# Side-chain substitutions in a minibinder against a bacterial nicotinamidase-like amidase

The target was a bacterial nicotinamidase-like amidase.

Target sequence: MNWSRSDTAVVFIDPQNDVLSPTGINWAVTGDSVTENDTVTHMLAIFVAAQAAGFAMFISPHYFYPTDHRWLFNGALETDELRTGTFDRPGPLNLDGLPGSGADWLEEFKPYINDPNTIVVSPHKVFGSQTNDLVLQLRKRRIQKVLLGGMLANMCVESHLRDLLEQGFEVYVVRDAIAGSRHPEWGDGYAAALVNYAFLAHGVVTTEEVVDAMQSAS

Starting binder sequence: SEKEALKKFLMEELSKKIAKYLGEVASWIGKSDADQLALAIENAYSAIGNYVFSVVDYLTKEELKEFARTVKTYIKVLDFLIKRGLKKLKQ

This is the structural model for those sequences.
């Protein structure tokens, strides 16, 4: 793999309690996938390796504000998330109630997300980076290659993959640093997403491959 | 107490991890990277232990449960990274 500190970054989507914590609103549909993939351990291993090796880290979070609850039109997922309060915040400049909430970072990730060298971009709203400044931030740091992980495999991660590809990035999906939704009637969203990644991404890789490459670049 | 049980369990677990991985590094005595990896193993697991003992007595019961989960996750991450280091040493 030709990944380097100068042109390659990790992008983690939605590293937040609602989708990754047993106390999160969406745990009922994500928890089996998160546990089976050991997603939290793998994401944290990448955080540690990237920080030690000097690879850039970008966080693309999902937040809903009170004004979003007043939307006059919603797709099915937006309707469900707004109804349940998934990723709710009181506003972009208001931290009331954020610590420990579903919108907050998973506790294990906070030392790495709060590191001054980690770049937290503006929140996306629906699915992908069309609604935030991720592409701007990547381009301003001359990033060409993205190691993509986070939540959910078949939702926001896949949407970011598709947008980043059309924006001209080389994208590698870190399959075991991702988890998906599982529904008893609709099936396994993680499995579906892996099929799509195989058709779309420049590569589908493992956390072991990412960490080995970062440790070798040191 | 629950706090003392956690401390004892973690001391035993961390000591087992240190002994296991240093034993594996010892098989590679004479390689330039082996001393660096051995030091990293001791420092990383010792840092976890020191952190646990510095904070655990100040935690509420609810905070202790989350803290124990987080510590277990950090131990799993260190295991993962050290195994990658051992693989590199064996090449």
């Amino acid at each position: 793999m030709n990944w380097s500190r100068s042109d390659t970054a990790v992008v983690f989507i939605d590293p937040q309690n609602d989708v990754l914590s047993p106390t999160g609103i969406n745990w009922a549909v994500t928890g089996d996938s998160v546990t089976e993939n050991d997603t939290v351990t793998h994401m944290l291993a990448i955080f540690v390796a990237a920080q030690a090796a000097g690879f850039a880290m970008f966080i693309s979070p999902h937040y809903f504000y009170p004004t979003d609850h007043r939307w006059l039109f919603n797709g099915a997922l937006e309707t469900d998330e707004l109804r349940t309060g998934t990723f709710d915040r009181p506003g972009p400049l208001n931290l009331d109630g954020l610590p420990g909430s579903g919108a907050d970072w998973l506790e294990e990730f906070k030392p790495y997300i709060n590191d001054p060298n980690t770049i937290v971009v503006s929140p996306h709203k629906v699915f992908g980076s069309q609604t935030n400044d991720l592409v701007l931030q990547l381009r301003k740091r001359r990033i060409q290659k993205v190691l993509l992980g986070g939540m959910l495999a078949n939702m926001c991660v896949e949407s970011h993959l598709r947008d980043l590809l059309e924006q001209g990035f080389e994208v590698y999906v870190v399959r075991d640093a991702i988890a998906g939704s599982r529904h008893p009637e609709w099936g396994d969203g993680y499995a579906a997403a892996l099929v799509n990644y195989a058709f779309l991404a420049h590569g589908v890789v493992t956390t072991e491959e990412v960490v080995d490459a970062m440790q070798s670049a040191s | 107490s629950e706090k003392e049980a956690l401390k004892k369990f973690l001391m035993e677990e961390l000591s087992k991890k240190i002994a296991k991985y240093l034993g594996e590094v010892a098989s590679w005595i004479g390689k330039s990277d082996a001393d660096q990896l051995a030091l990293a193993i001791e420092n990383a697991y010792s840092a976890i232990g020191n952190y646990v003992f510095s904070v655990v007595d100040y935690l509420t019961k609810e905070e202790l449960k989350e803290f124990a989960r987080t510590v277990k996750t950090y131990i799993k991450v260190l295991d993962f990274l050290i195994k990658r280091g051992l693989k590199k040493l064996k090449q």

All structures and effects on binding were predicted by computer, and none was measured.

## K87R and K88R

The first mutant replaced two lysines on binder helix 3 with arginine. Lys87 had formed a salt bridge with target Asp212, and Lys88 a hydrogen bond to the backbone of target Gln215. The modelled interaction became weaker than with the starting design, which remained the parent sequence. No reliable pose emerged to explain why preserving both charges was insufficient.

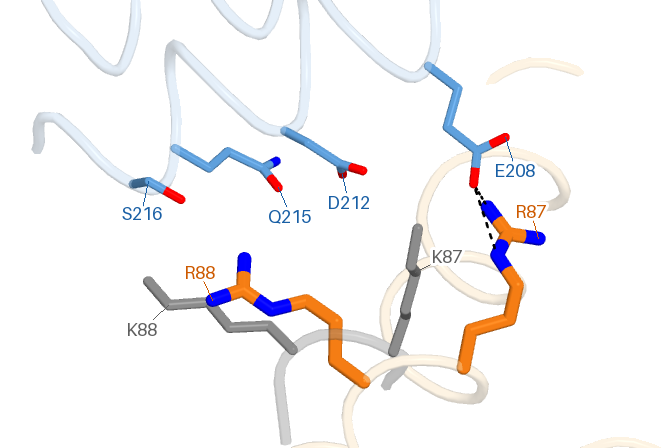
K87R and K88R near target Glu208, Asp212 and Gln215, with old side chains in gray, new ones in orange and target residues in blue. Throughout, dashed lines are the polar contacts of just the one model drawn; only those that persist from model to model count as bonds in the text.

## Y74L and V77L

Leucine replaced binder Tyr74, which had touched target Leu44 and hydrogen-bonded to the Glu108 backbone, and binder Val77, which had rested against target Thr41, Leu44 and Ala45. Together the substitutions weakened the modelled interaction. The mutant could not be placed with confidence; removing the tyrosine hydroxyl or crowding the valine's site may have been responsible.

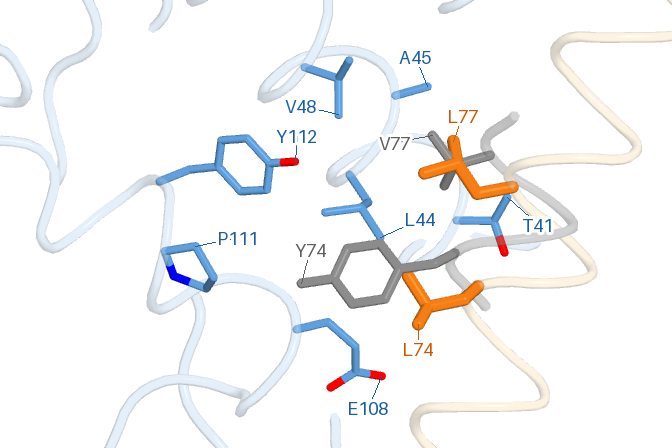
Y74L and V77L beside target Thr41, Leu44, Ala45 and Glu108.

## E66N and F80V

Binder Glu66, which only grazed target Glu107, became asparagine, while binder Phe80, seated against target His42, Ala45, Thr207, Glu208 and Val211, became valine. A weaker modelled interaction resulted. The pose was uncertain, but valine was probably too small to cover the ring's footprint, although the two substitutions were not separated.

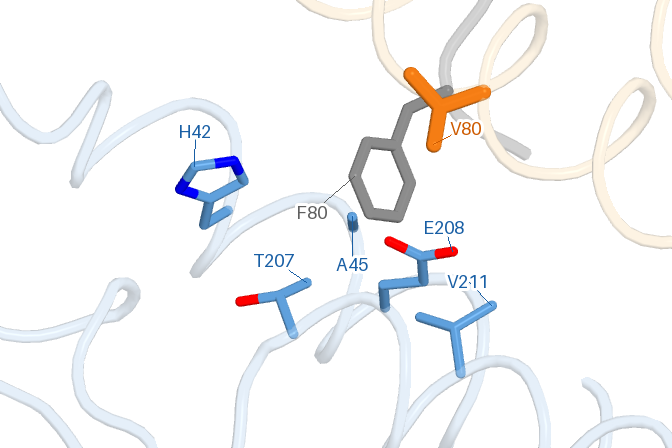
F80V among target His42, Ala45, Thr207, Glu208 and Val211.

## T70Y

Tyrosine took the place of binder Thr70, which had lain against target Glu108. The modelled interaction weakened, and no dependable pose was found. An aromatic ring may have been too bulky so near this glutamate, which several binder residues engaged.

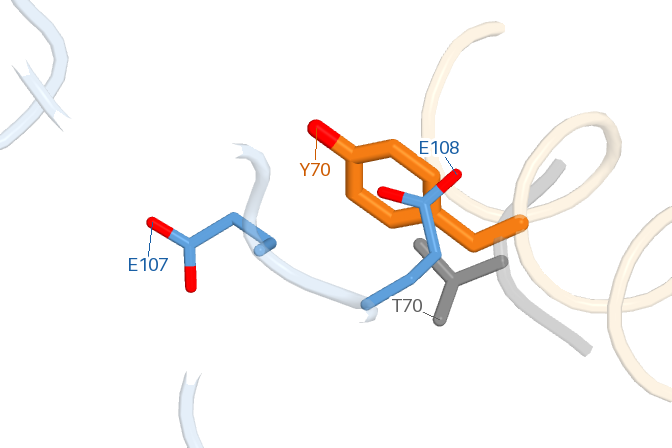
T70Y next to target Glu107 and Glu108.

## E66I and F80E

This mutant put isoleucine at binder position 66, on the fringe of target Glu107, and glutamate in place of Phe80, whose ring had covered the patch around target Ala45 and Val211. It gave a weaker modelled interaction than the parent sequence. Its contacts could not be assigned, but a carboxylate would plausibly be ill suited to a partly nonpolar site bordering target Glu208.

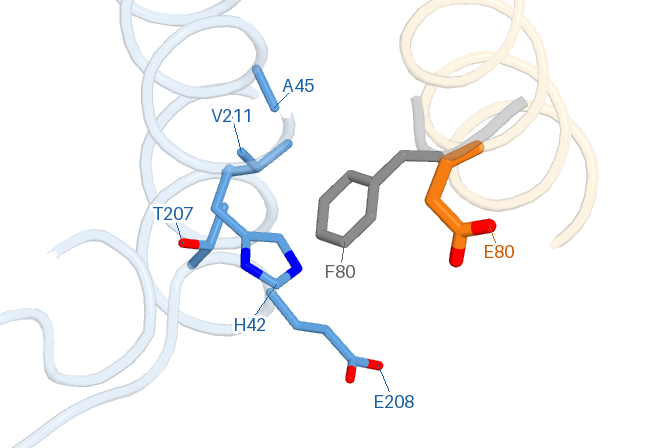
F80E with target His42, Ala45, Thr207, Glu208 and Val211.

## R84K

Binder Arg84, which had touched target Val211 and formed salt bridges with Glu208 and Asp212, was changed to lysine. This made the modelled interaction weaker and left the pose unresolved. Since the charge was unchanged, side-chain shape or hydrogen-bonding geometry probably mattered here.

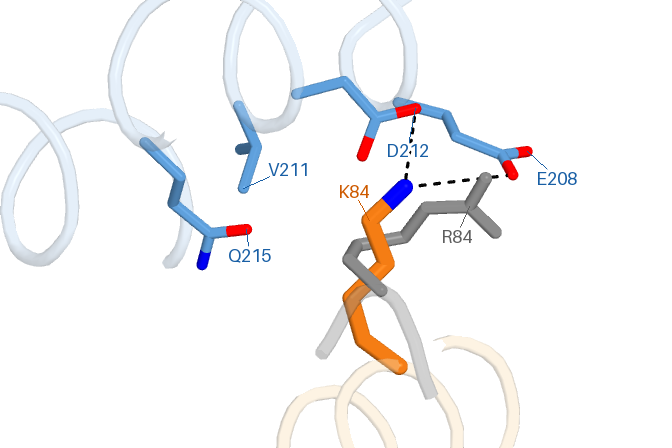
R84K near target Glu208, Val211, Asp212 and Gln215.

## L81F

Phenylalanine was substituted for binder Leu81, which had contacted target Val48 and Val211. The modelled interaction became much stronger, and L81F entered the parent sequence.

The ring kept both valine contacts and also reached target Ala45, suggesting that it filled this hydrophobic patch more completely. Elsewhere, binder Glu66 met target Glu107, binder Thr73 hydrogen-bonded to target Glu108, and binder Lys87 formed a salt bridge with target Glu208. Binder Lys88 lost its bond to the target backbone.

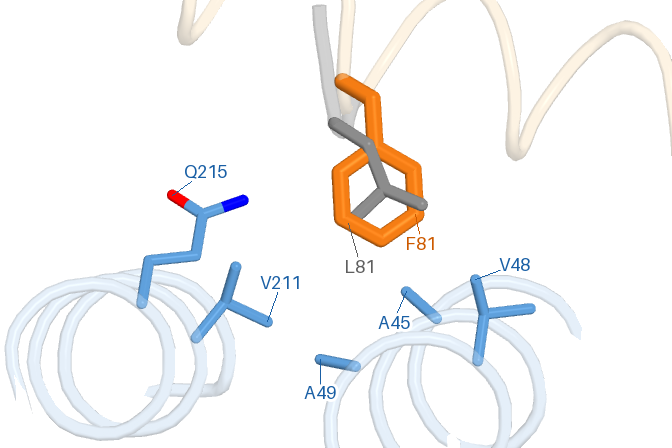
L81F with target Ala45, Val48 and Val211.

## K76L and R84S

Leucine replaced binder Lys76, the salt-bridge partner of target Asp38, and serine replaced binder Arg84, the partner of target Glu208 and Asp212. Relative to the new parent sequence, the modelled interaction was far weaker. Leu76 merely brushed target Thr41, as Ser84 did target Asp212. Losing these salt bridges with little in return was the likely cause.

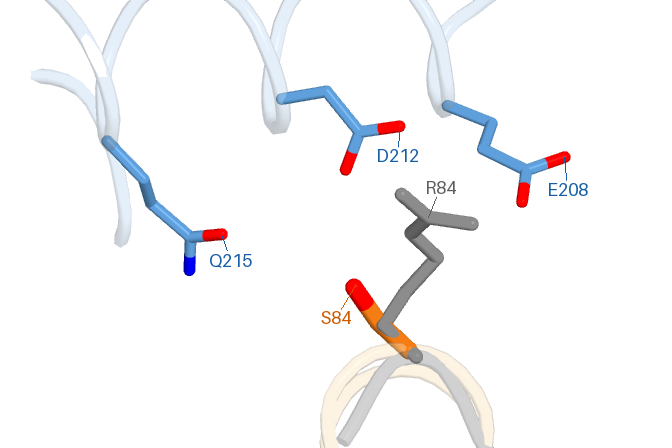
R84S near target Glu208, Asp212 and Gln215.

## G85A

Binder Gly85, which had no persistent target contact, became alanine. The modelled interaction was essentially unchanged, and the parent sequence kept glycine. Alanine likewise stayed clear of the target, which probably explained the neutral result, although binder Tyr74 lost its packing against target Glu108.

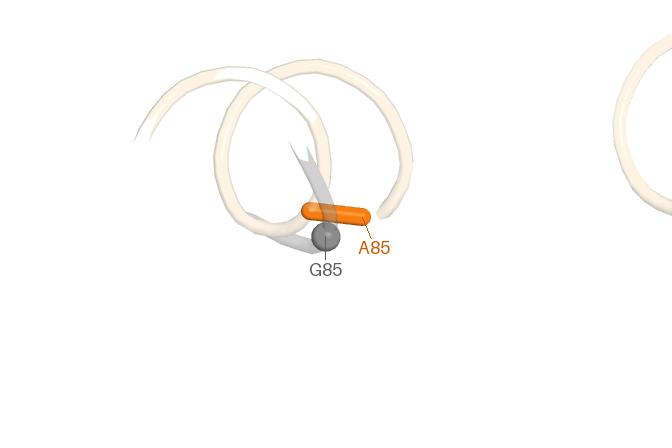
G85A, with no target residue close enough to be drawn.

## S15L and R84H

Ser15 on binder helix 1, which made no lasting target contact, became leucine, while binder Arg84, salt-bridged to target Glu208 and Asp212, became histidine. The pair strengthened the modelled interaction greatly, and both were carried forward.

His84 hydrogen-bonded to target Glu208 and Gln215 and lay against Asp212. Leu15 only skimmed target Glu107 and Pro111, but more of its helix now engaged: binder Ala19 met target Tyr112, binder Leu22 met target Val48, and the backbone of binder Ala26 bonded to target Gln215. Binder Glu66 also ceased to lie near the like charges of target Glu107 and Glu108. Recruitment of helix 1 plausibly contributed, but neither substitution could be credited alone.

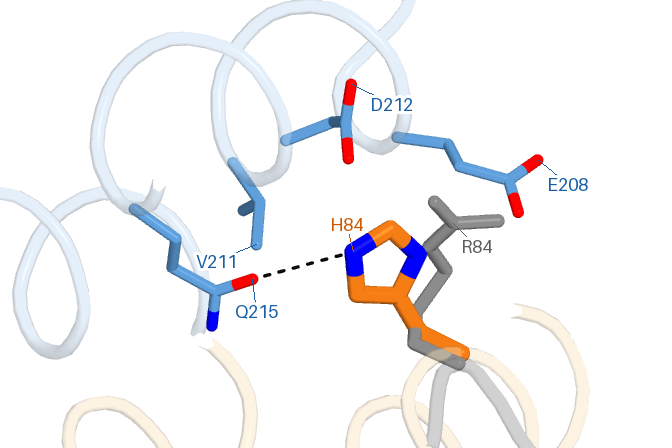
R84H beside target Glu208, Val211, Asp212 and Gln215.

## A26S and S27V

Serine replaced binder Ala26, whose backbone had bonded to target Gln215, and valine replaced binder Ser27, which scarcely reached target Ala52. The modelled interaction grew stronger, so both joined the parent sequence. Ser26 hydrogen-bonded to target Gln215, while Val27 remained marginal to target Ala52. The new hydroxyl may have suited the glutamine amide, though these similar contacts explained the gain only in part.

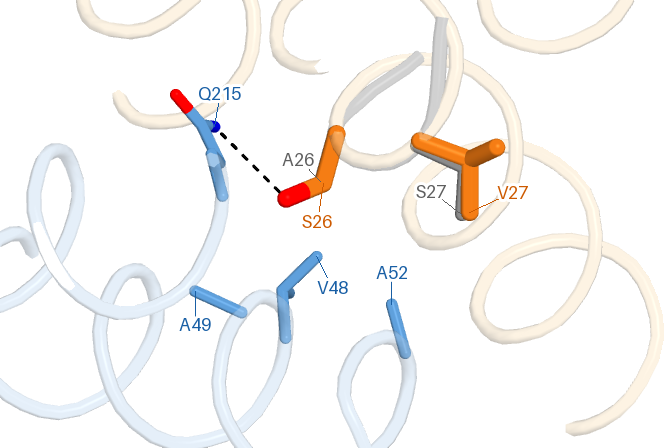
A26S and S27V near target Val48, Ala52 and Gln215.

## A19L and F80L

Leucine was introduced at binder Ala19, which touched target Tyr112, and at binder Phe80, which touched target His42, Ala45, Thr207 and Glu208. The outcome was a weaker modelled interaction. Leu19 retained its tyrosine contact, but Leu80 made only glancing contact with target His42, and binder His84 shifted a hydrogen bond from target Glu208 to Asp212. Loss of the broad ring was the likelier cause, consistent with the valine and glutamate mutants, though each carried a second substitution.

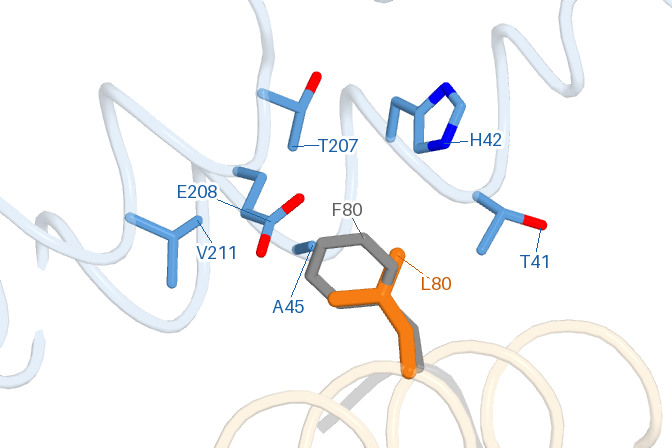
F80L among target His42, Ala45, Thr207 and Glu208.

## L15N

Binder Leu15, by now resting on target Pro111, was changed to asparagine. The modelled interaction weakened sharply. Asn15 made no stable contact, and binder Ala19, Leu22 and Ser26 lost their respective contacts with target Tyr112, Val48 and Gln215. This single substitution suggested that a nonpolar side chain at position 15 held helix 1 against the target.

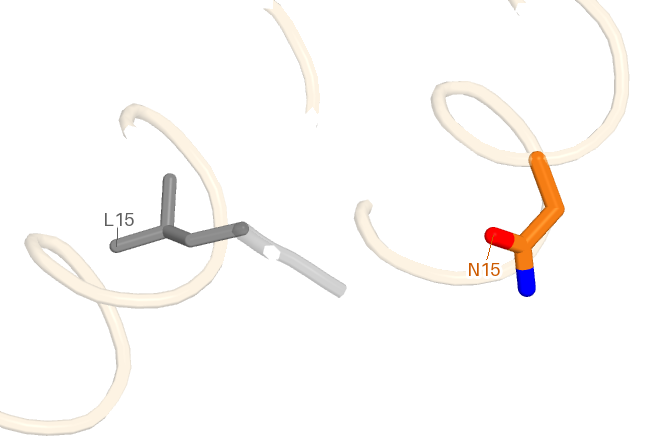
L15N, with the old binder laid onto the new pose and no target residue near enough to be drawn.

## R69K and Y74H

Binder Arg69, which contacted target Pro22 and Leu106 and formed a salt bridge with Glu108, became lysine. Binder Tyr74, which contacted target Leu44 and Glu108 and bonded to the latter's backbone, became histidine. The modelled interaction was much weaker.

Lys69 kept only the salt bridge, and His74 only the contact with target Leu44. Hydrogen bonds from binder Ser26 and Glu66 to target Gln215 and Ser21, respectively, also disappeared. The shorter side chains apparently preserved charge and aromaticity without the necessary reach.

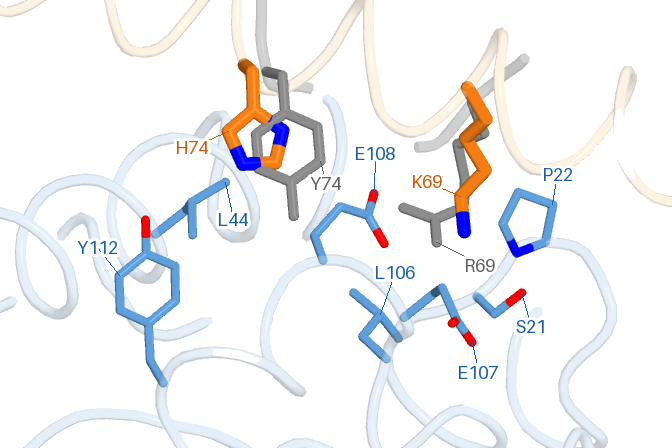
R69K and Y74H with target Pro22, Leu44, Leu106 and Glu108.

## L22I and Y74T

Isoleucine replaced binder Leu22, which lay against target Val48, and threonine replaced binder Tyr74, which spanned target Leu44 and Glu108. A far weaker modelled interaction followed. Neither new residue held a target contact, and binder Arg69 and Thr70 lost their respective packing against target Leu106 and Glu108. Threonine was probably too short, and isoleucine's branching may also have fitted poorly.

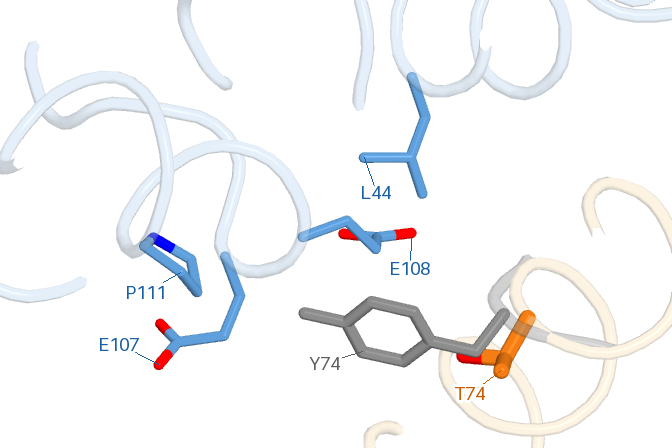
Y74T near target Leu44, Glu107, Glu108 and Pro111.

## The design with S15L, A26S, S27V, L81F and R84H

The best design overall carried these five substitutions. Its interface was confidently predicted, and its modelled interaction was far stronger than that of the starting design.

Final binder sequence: SEKEALKKFLMEELLKKIAKYLGEVSVWIGKSDADQLALAIENAYSAIGNYVFSVVDYLTKEELKEFARTVKTYIKVLDFFIKHGLKKLKQ

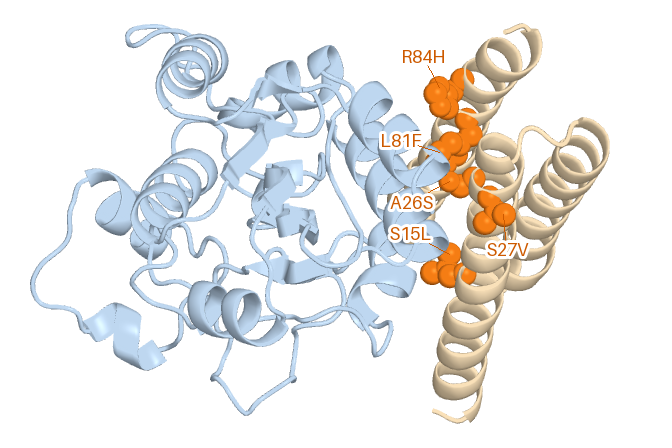
The whole final complex, with the target in pale blue, the binder in pale orange and side chains that differ from the start as orange spheres.

The predictions favored a hydrophobic center on binder helix 3, with Tyr74, Val77, Phe80 and Phe81 covering the surface around target Leu44, Ala45, Val48 and Val211. The clearest evidence was for an aromatic ring at position 81. Around this center they favored partners for the target's acidic residues: binder Arg69 and the small Thr70 and Thr73 at target Glu108, binder Lys76 at target Asp38, and binder His84, Lys87 and Lys88 around target Glu208 and Asp212. Position 84 appeared to need well-placed hydrogen bonds more than a positive charge.

On binder helix 1, the predictions favored nonpolar Leu15, Ala19 and Leu22 against target Pro111, Tyr112 and Val48, with binder Ser26 bonding to target Gln215. They disfavored polar asparagine at binder position 15, bulky tyrosine at 70 and, in paired substitutions, smaller side chains at 74 and 80. Even exchanges between lysine and arginine were not safe, since every mutant containing one had a weaker modelled interaction.